# Designing a minibinder against an archaeal phosphoesterase

The target is a phosphoesterase from Archaea, or possibly one domain of it: MKYGILSDTHIYYDTNKSKVNSLLKKLGKVFDDVEEIFHAGDVCDEFFINELSKIAPVKCVSGNMDNINDLESFLKFSIQKYNIGLIHEPPYDLENFFKTNKLQILIHGHTHRPLIKGTPYNTLILNPGSPTRPKAPKPRPGFKPPKARPSVIIMEIDKNSLLKTFLVNI

Starting minibinder: MRRIREEEEADVYEEILYLLSEDEDDDLILRVEAKPLSEGGWELIVIIRSKDGSNEEEFVFRTKS

In silico complex, binder last:
């Protein structure tokens, strides 16, 4: 079972239609066999949620730039044995947040930086970055700075509950 | 080349980007197999394939409290 994960698409009613159509074409290819799409907020126009829904069912949370009625700020759900939280900007006290909600996977956005992070807790943290406004990791002295790349995540959970994540540049 | 690292937490995307000694191309696909550990934490097996699929490298990260 595959699941599409994206965030911070920042599509407004006045965004260039050619750019929107190009993004939707790419997403249609990358997400062609997913069971569901999770959008971690800053979608910015309900129209784009509707377009994503043509690819697969969508769970979307409200981000700091959203003004869309009926979006929840935080969603919890389960896939097989995995308790999953979807939120745009997690609270400062992550340990308490993970424990209170018994999260095994946290999906979030806001930073526009891709993240696949193991914690010392029972929670794996995923951030898909942004397919439209990517940000690069912070530079490190003595290293060539990495480039900002548009990205999404594909999450796969097989019949044996094996968890795989794929960071995909688009 | 296989490497095993143990830390309290592991941002495997950022670590892999900085472990590469030269600019790997734009088509890099980062695959991560994740296993929860019984005492808390995660084992993360990161698999990197070259653009043409001819080479594959594996890195292992373990997080613990």
């Amino acid at each position: 079972m595959k699941y599409g994960i994206l965030s911070d698409t920042h599509i407004y009613y006045d965004t260039n239609k050619s750019k929107v159509n190009s993004l939707l074409k790419k997403l249609g290819k990358v997400f062609d066999d997913v069971e569901e799409i999770f959008h971690a907020g800053d979608v910015c126009d309900e129209f784009f949620i509707n377009e994503l829904s043509k690819i697969a069912p969508v769970k979307c949370v409200s981000g700091n730039m959203d003004n869309i009625n009926d979006l929840e700020s935080f969603l919890k759900f389960s896939i097989q044995k995995y308790n999953i939280g979807l939120i745009h900007e997690p609270p400062y006290d992550l340990e308490n947040f993970f424990k209170t909600n018994k999260l095994q996977i946290l999906i979030h956005g806001h930073t526009h930086r891709p993240l696949i992070k193991g914690t010392p807790y029972n929670t794996l943290i995923l951030n898909p970055g942004s397919p439209t406004r990517p940000k690069a990791p912070k530079p490190r002295p003595g290293f060539k700075p990495p480039k900002a790349r548009p990205s999404v995540i594909i999450m796969e959970i097989d019949k044996n509950s094996l968890l795989k994540t794929f960071l995909v540049n688009i | 080349m296989r490497r095993i690292r143990e830390e309290e937490e592991a941002d495997v995307y950022e670590e892999i980007l900085y472990l590469l000694s030269e600019d790997e191309d734009d088509d890099l696909i980062l695959r991560v197999e994740a296993k929860p550990l019984s005492e808390g934490g995660w084992e993360l097996i990161v698999i990197i394939r070259s653009k043409d699929g001819s080479n594959e490298e594996e890195f292992v990260f373990r997080t613990k409290s």

All structures and substitution effects described here come from computational prediction, not from measurement.

## Step 1

Does E14D+E15D+V32A weaken the interaction between binder and target? Yes, the predicted interaction is far weaker than the starting design's, so that design remains the current lead.

Binder helix residues E14 and E15 form salt bridges with target R140, while V32, on the binder's second strand, rests against target I116. The shorter aspartates may struggle to reach R140, and alanine offers less hydrophobic surface. The variant cannot be placed reliably on the target, so both explanations are inferences.

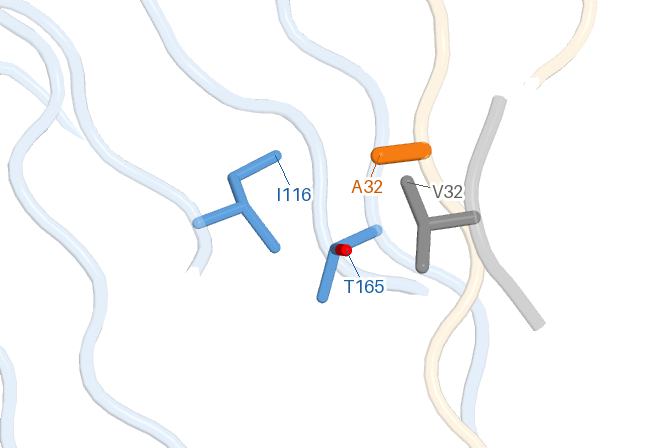
V32A beside target I116 and T165, with the old side chain in gray, the new one in orange and target residues in blue. In every panel, a dashed line is a polar contact in that particular model; the text counts only contacts that most of the models share.

## Step 2

Is L30K+R31H+V32A a gain or a loss for binding? Seemingly a large loss, by prediction.

In the lead, binder L30 and V32 make backbone hydrogen bonds with target L167 and T165, pairing strand with strand, and binder R31 lies against target F166. No dependable binding mode emerges for the variant. The recurrence of V32A makes it a suspect, though it is not isolated.

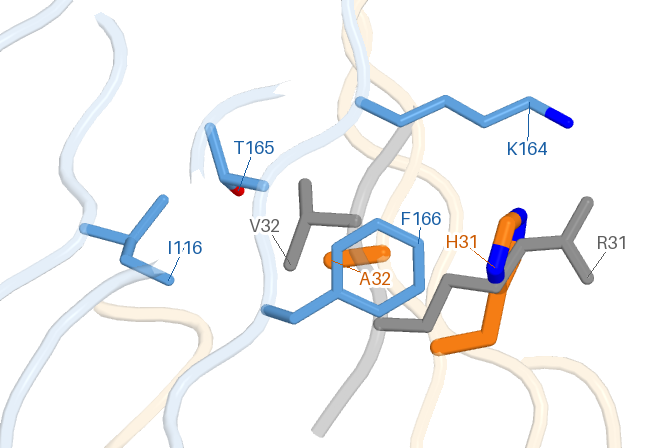
V32A and R31H with target I116, K164, T165 and F166.

## Step 3

Is Y18L+E33Q harmful or helpful? Very harmful to predicted binding, apparently.

Binder Y18 hydrogen-bonds to the backbone of target K138 and R140 and nestles against target F143 and P146. Binder E33 simply contacts target K164. The variant's placement is uncertain, but leucine has neither tyrosine's ring nor its hydroxyl, making Y18L the likelier cause.

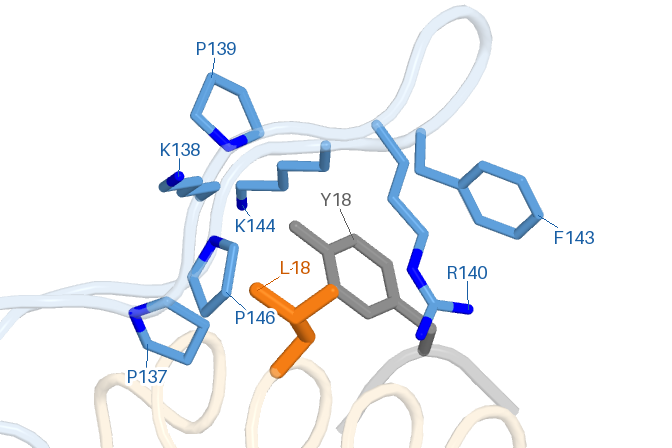
Y18L, with the variant laid onto the earlier design's pose, near target K138, R140, F143 and P146.

## Step 4

Does A34S+T63V strengthen binding? No, modelled binding gets weaker.

Binder S34 keeps alanine's backbone bond and contact with target L163. On the binder's fourth strand, valine resembles threonine in shape but lacks its hydroxyl, and the hydrogen bond to the target T119 backbone disappears. Binder G41 and W42 also trade their bonds to target P120, Y121 and T123 for bonds to N122, suggesting a disturbed fit along this loop.

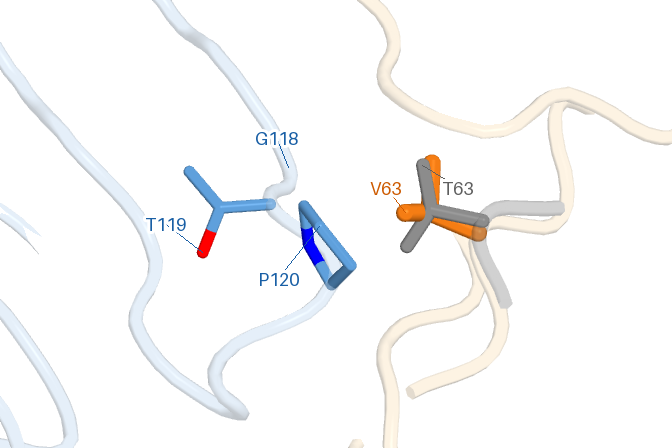
T63V with target G118, T119 and P120.

## Step 5

Does I16M+E24R weaken the interaction? No, the predicted interaction is essentially unaffected, and the lead stays as it is.

Neither binder position 16, in the helix, nor 24, in a loop, contacts the target consistently before or after. That probably explains why even a charge reversal is tolerated.

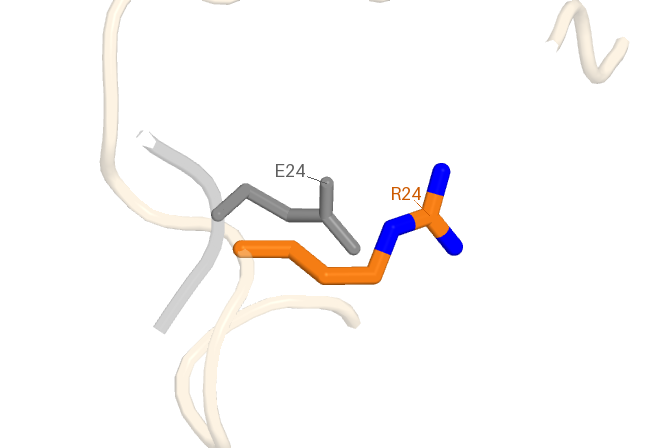
E24R, with no target residue near enough to be drawn.

## Step 6

Would you call D26P+R31E a gain or a loss for binding? Seemingly neither; the prediction is a wash, and the pair is not kept.

Binder R31 sits near target K164, positive beside positive. Glutamate turns that into a salt bridge while retaining contact with target F166. Meanwhile, proline removes the salt bridge between binder D26 and target R149. A benefit and a cost may be cancelling.

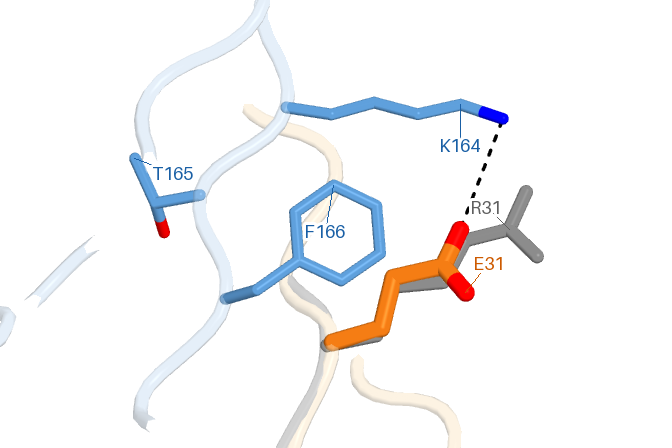
R31E with target K164, T165 and F166.

## Step 7

Is L17N+A34S harmful or helpful? Harmful, according to the prediction.

Binder L17 fits against target P137 and P146, whose nonpolar rings suit leucine, whereas polar asparagine only grazes them. Binder V12 also loses its packing against target I116, and binder E14 its packing against target R140. Since binder S34 preserves the contacts with target L163, L17N is the more plausible cause.

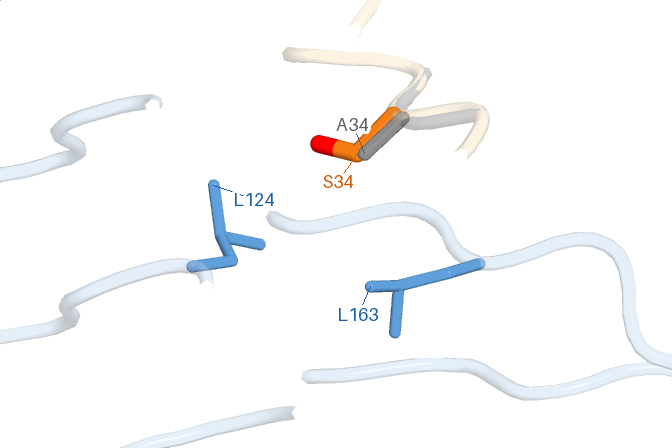
A34S with target L124 and L163.

## Step 8

Does V12L+I29V+G41P strengthen binding? No, binding is expected to be far weaker.

In the lead, binder V12 sits against target I116, binder I29 meets target F166, and binder G41 bonds backbone to backbone with target P120 and Y121. Proline lacks both glycine's flexibility and its amide hydrogen, and leucine might crowd I116. Without a trustworthy model of the variant complex, the cause stays open.

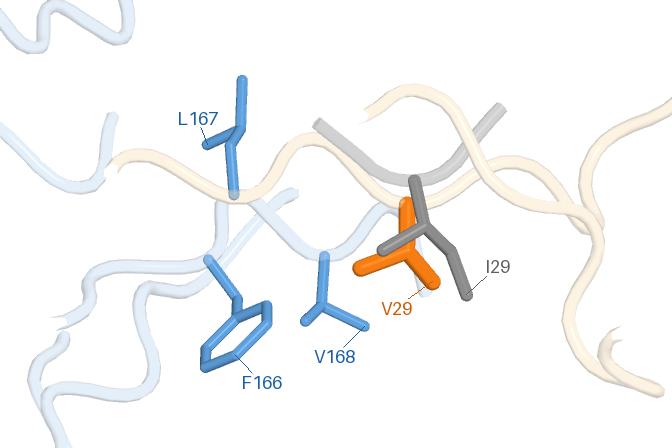
I29V with target F166, L167 and V168.

## Step 9

Does D23W+A34K+K35Y weaken the interaction? Yes, it greatly weakens the computed interaction.

Of these binder residues, only A34 steadily engages the target, at L163. A long, charged lysine may fit poorly against that hydrophobic spot. The variant has no reliable placement, however, and the new aromatic residues could also affect the binder's fold.

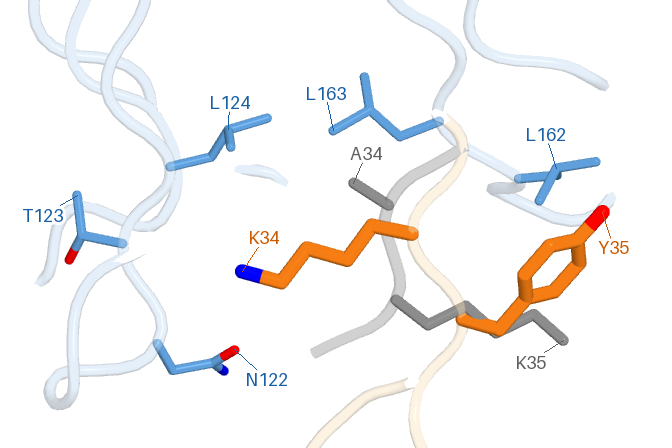
A34K and K35Y with target N122, T123, L124, L162 and L163.

## Step 10

Is E9H+E33Y a gain or a loss, in your view? Seemingly a loss of predicted binding.

Histidine at binder position 9 touches target K117, T119 and P120 but gives up glutamate's salt bridge with K117. Binder Y33 keeps the contact with target K164, while binder V12 loses its packing against target I116. Broader contact may be a poor exchange for a matched charge.

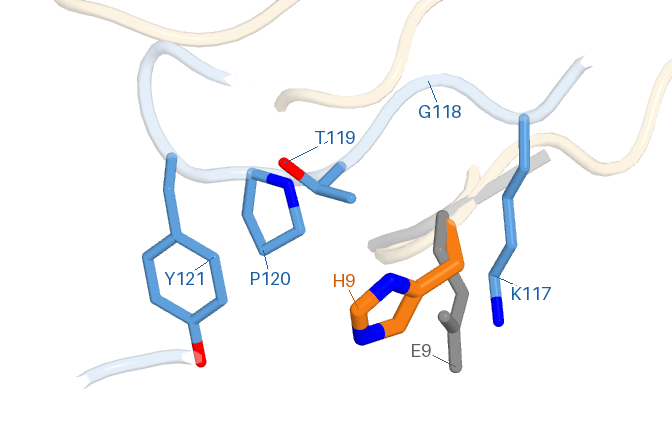
E9H with target K117 through Y121.

## Step 11

Is E24R+D25R+R31E harmful or helpful? Helpful to predicted binding, apparently, and all three substitutions enter the current lead.

Binder E31 again forms a salt bridge with target K164, this time with binder D26 left intact. Binder R25 reaches target P146, and binder E22 and E33 gain contacts with target K144 and L162, respectively. Relieving the repulsion at position 31 is an attractive explanation, but the loop substitutions may share the credit.

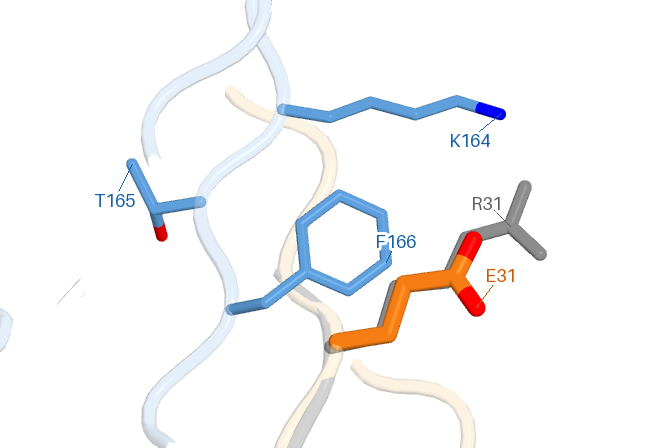
R31E beside target K164, T165 and F166.

## Step 12

Does E8D+Y18W strengthen binding? No, predicted binding is weaker than that of the new lead.

Binder D8 makes firmer contact with target P120. Binder W18 spreads over more of the target loop, adding P139, K144 and P145, but loses tyrosine's hydrogen bond to the target K138 backbone. Together with step 3, this suggests that the site favors tyrosine's hydroxyl over hydrophobic bulk alone.

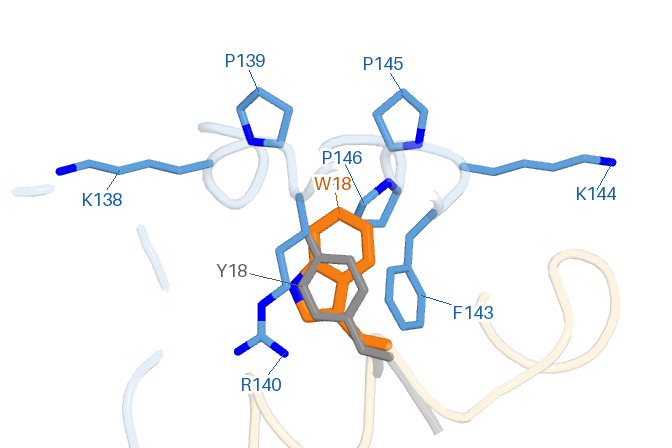
Y18W with target K138 through R140 and F143 through P146.

## Step 13

Does L28F+A34S+S65A weaken the interaction? No, the modelled interaction tightens, and this variant becomes the current lead.

Binder S34 retains its hold on target L163 and adds contact with target L124. Binder F28 has no consistent partner, position 65 still only brushes target P120, and binder R25 loses contact with target P146. These shifts explain little of the gain. A34S also appears in the losses of steps 4 and 7, pointing suspicion at its companions there.

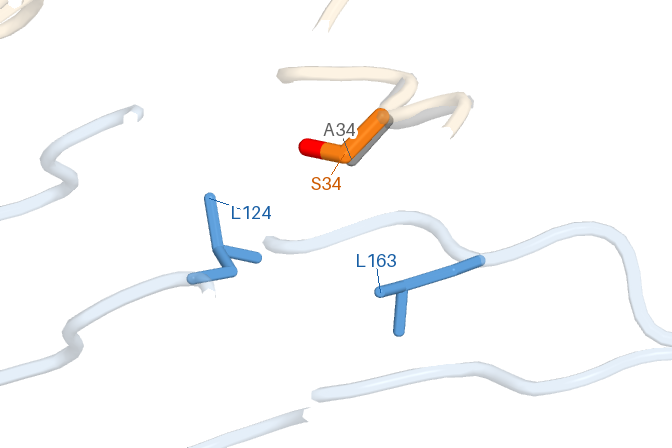
A34S beside target L124 and L163.

## Step 14

Would you judge L17A+G41S+T63K a gain or a loss? Seemingly a heavy loss for predicted binding.

Alanine shortens the binder side chain that meets target P137 and P146. Serine may restrict the binder backbone beside target P120 and Y121, and lysine replaces the threonine bonded to target T119. Any of these could matter, and the variant's position is too uncertain to distinguish them.

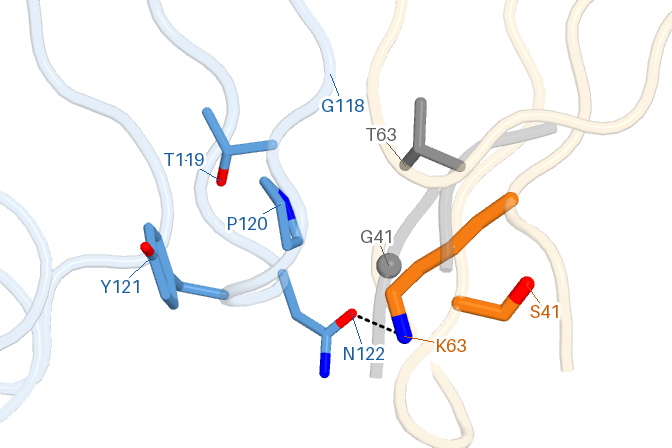
T63K and G41S with target G118 through N122.

## Step 15

Is E22A+V32I+E33F harmful or helpful? Very harmful, the prediction suggests.

Binder A22 loses the contact with target K144, and binder R25 its hydrogen bond to that residue's backbone. Binder I32 keeps valine's contacts, and F33 lies against target L162 and K164. However, binder V12 and L17 lose their packing against target I116 and P137, respectively. Extra bulk on the strand may displace the helix, although the loosened loop could matter as much.

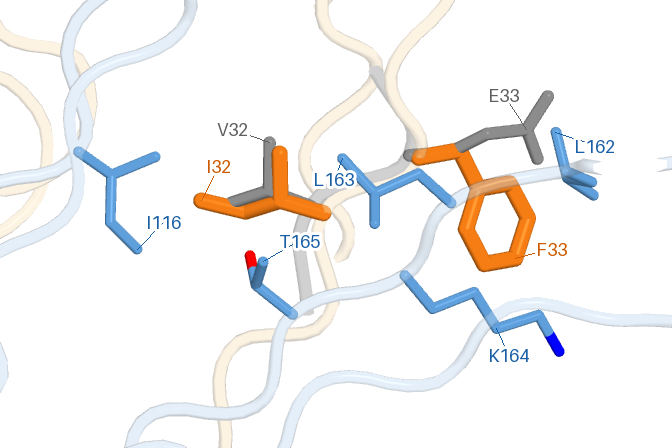
V32I and E33F with target I116 and L162 through T165.

## Step 16

Does E9L+D26Q+L30G strengthen binding? No, computed binding gets much weaker.

Neutral residues at binder positions 9 and 26 cannot keep the salt bridges with target K117 and R149. Glycine removes the binder side chain resting on target L167 and tends to destabilize strands. These are plausible costs, though no credible bound arrangement is available to confirm them.

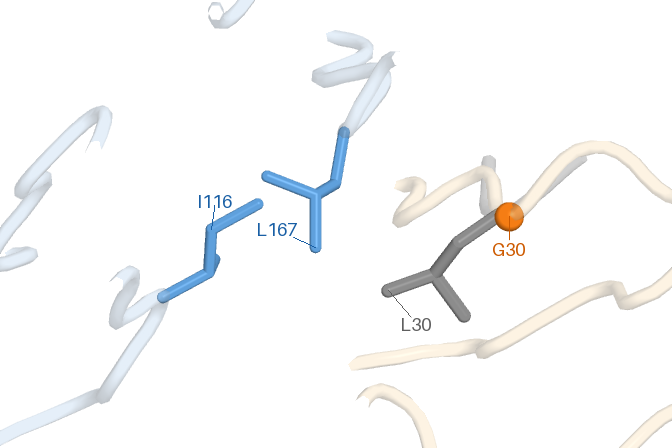
L30G with target I116 and L167.

## Step 17

Does A10V+L20I weaken the interaction? No, the predicted interaction tightens, and both substitutions join the current lead.

Binder V10 makes the same backbone hydrogen bond with target G118 as alanine, and binder position 20 has no steady partner on the target either way. The contacts do not explain the gain. Both new side chains are beta-branched and might stiffen their loops, but that is conjecture.

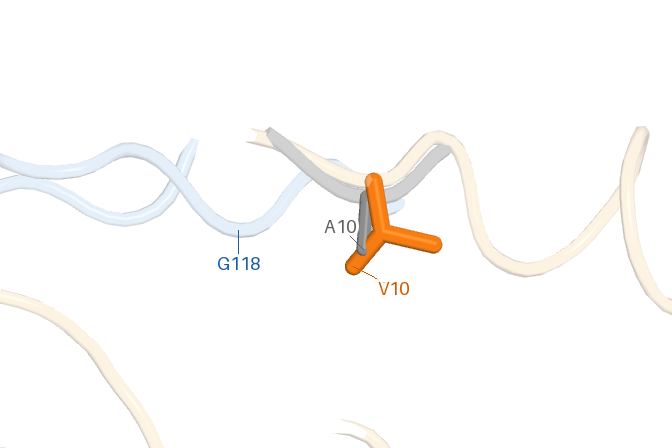
A10V with target G118.

## Step 18

Is Y13E+D26P+T63V a gain or a loss for binding? Seemingly a large loss, as modelled.

Binder Y13 covers a nonpolar patch formed by target P114, P137 and L167, of which charged glutamate reaches only P114. Binder P26 forfeits salt bridges with target K147 and R149, and binder V63 the hydrogen bond to target T119. Binder E15 and Y18 also lose polar links around target R140, so the damage may be cumulative.

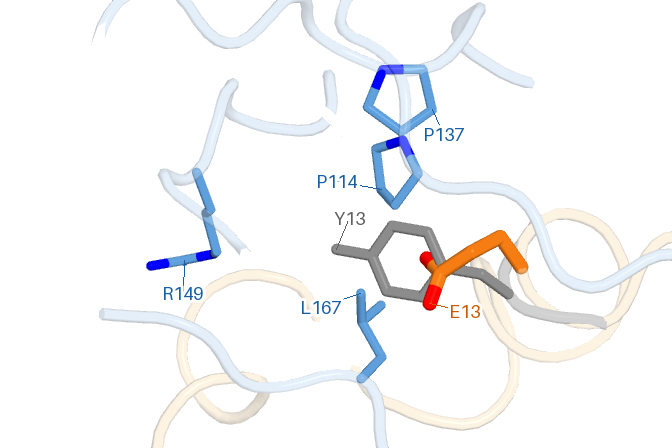
Y13E with target P114, P137, R149 and L167.

## Step 19

Is L19V+D26P+K64L harmful or helpful? Very harmful to predicted binding, apparently, so the lead stands.

Binder positions 19 and 64 have little or no target contact before or after. Binder P26 again loses the salt bridges with target K147 and R149, and binder E22 and R25 let go of target K144. D26P is tolerated in step 6, so R31E may offset it there, the loop may matter more now, or the other substitutions here may act indirectly.

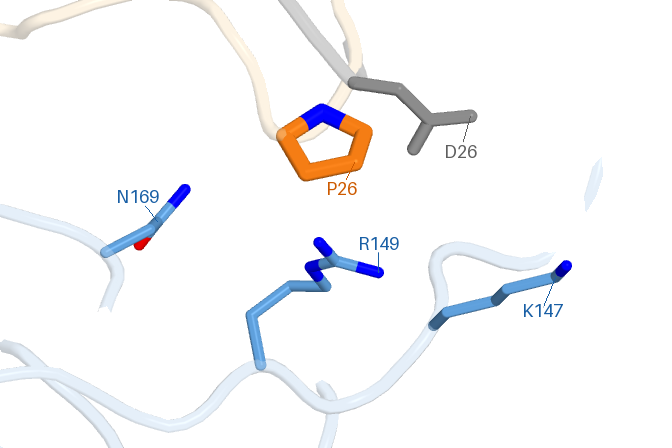
D26P with target K147, R149 and N169.

## What this target wants from a binder

The best design is the lead from step 17, carrying A10V+L20I+E24R+D25R+L28F+R31E+A34S+S65A. It is predicted to bind far better than the starting design, with a confidently modelled interface.

Final sequence: MRRIREEEEVDVYEEILYLISEDRRDDFILEVESKPLSEGGWELIVIIRSKDGSNEEEFVFRTKA

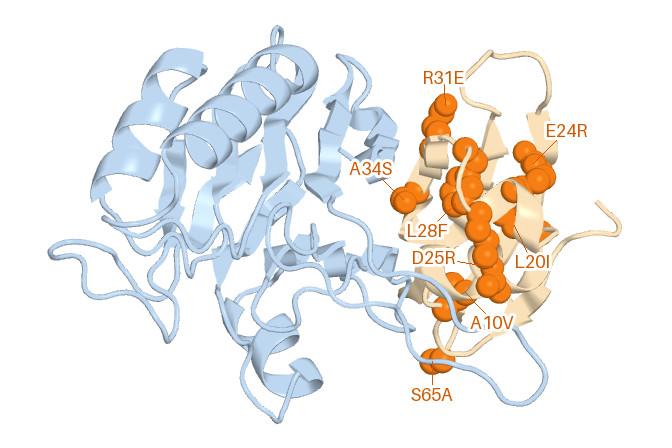
The final complex, with the target in pale blue, the binder in pale orange and side chains that differ from the start as orange spheres.

Because every step combines substitutions, preferences at single positions are inferences. The predictions favor a binder strand whose backbone at positions 30, 32 and 34 pairs with target L167, T165 and L163. Leucine suits binder position 30, valine 32, and a small alanine or serine 34.

In the binder helix, they favor V12 against target I116, an aromatic Y13 and a hydrophobic L17 against the target's prolines, and tyrosine at 18 for both packing and hydrogen bonding. Binder G41, W42 and T63 hold the target loop from G118 to T123 through a flexible backbone, a large ring and a small hydroxyl side chain, although W42 is never varied.

They also favor acidic binder residues opposite the target's basic ones: E9 with K117, E14 and E15 with R140, D26 with K147 and R149, and E31 with K164.

The changes to avoid, on these predictions, are removing those charge pairs, putting polar residues at binder 13 or 17, shrinking 17 or 30, resizing 32, placing lysine at 34, and replacing Y18, G41 or T63.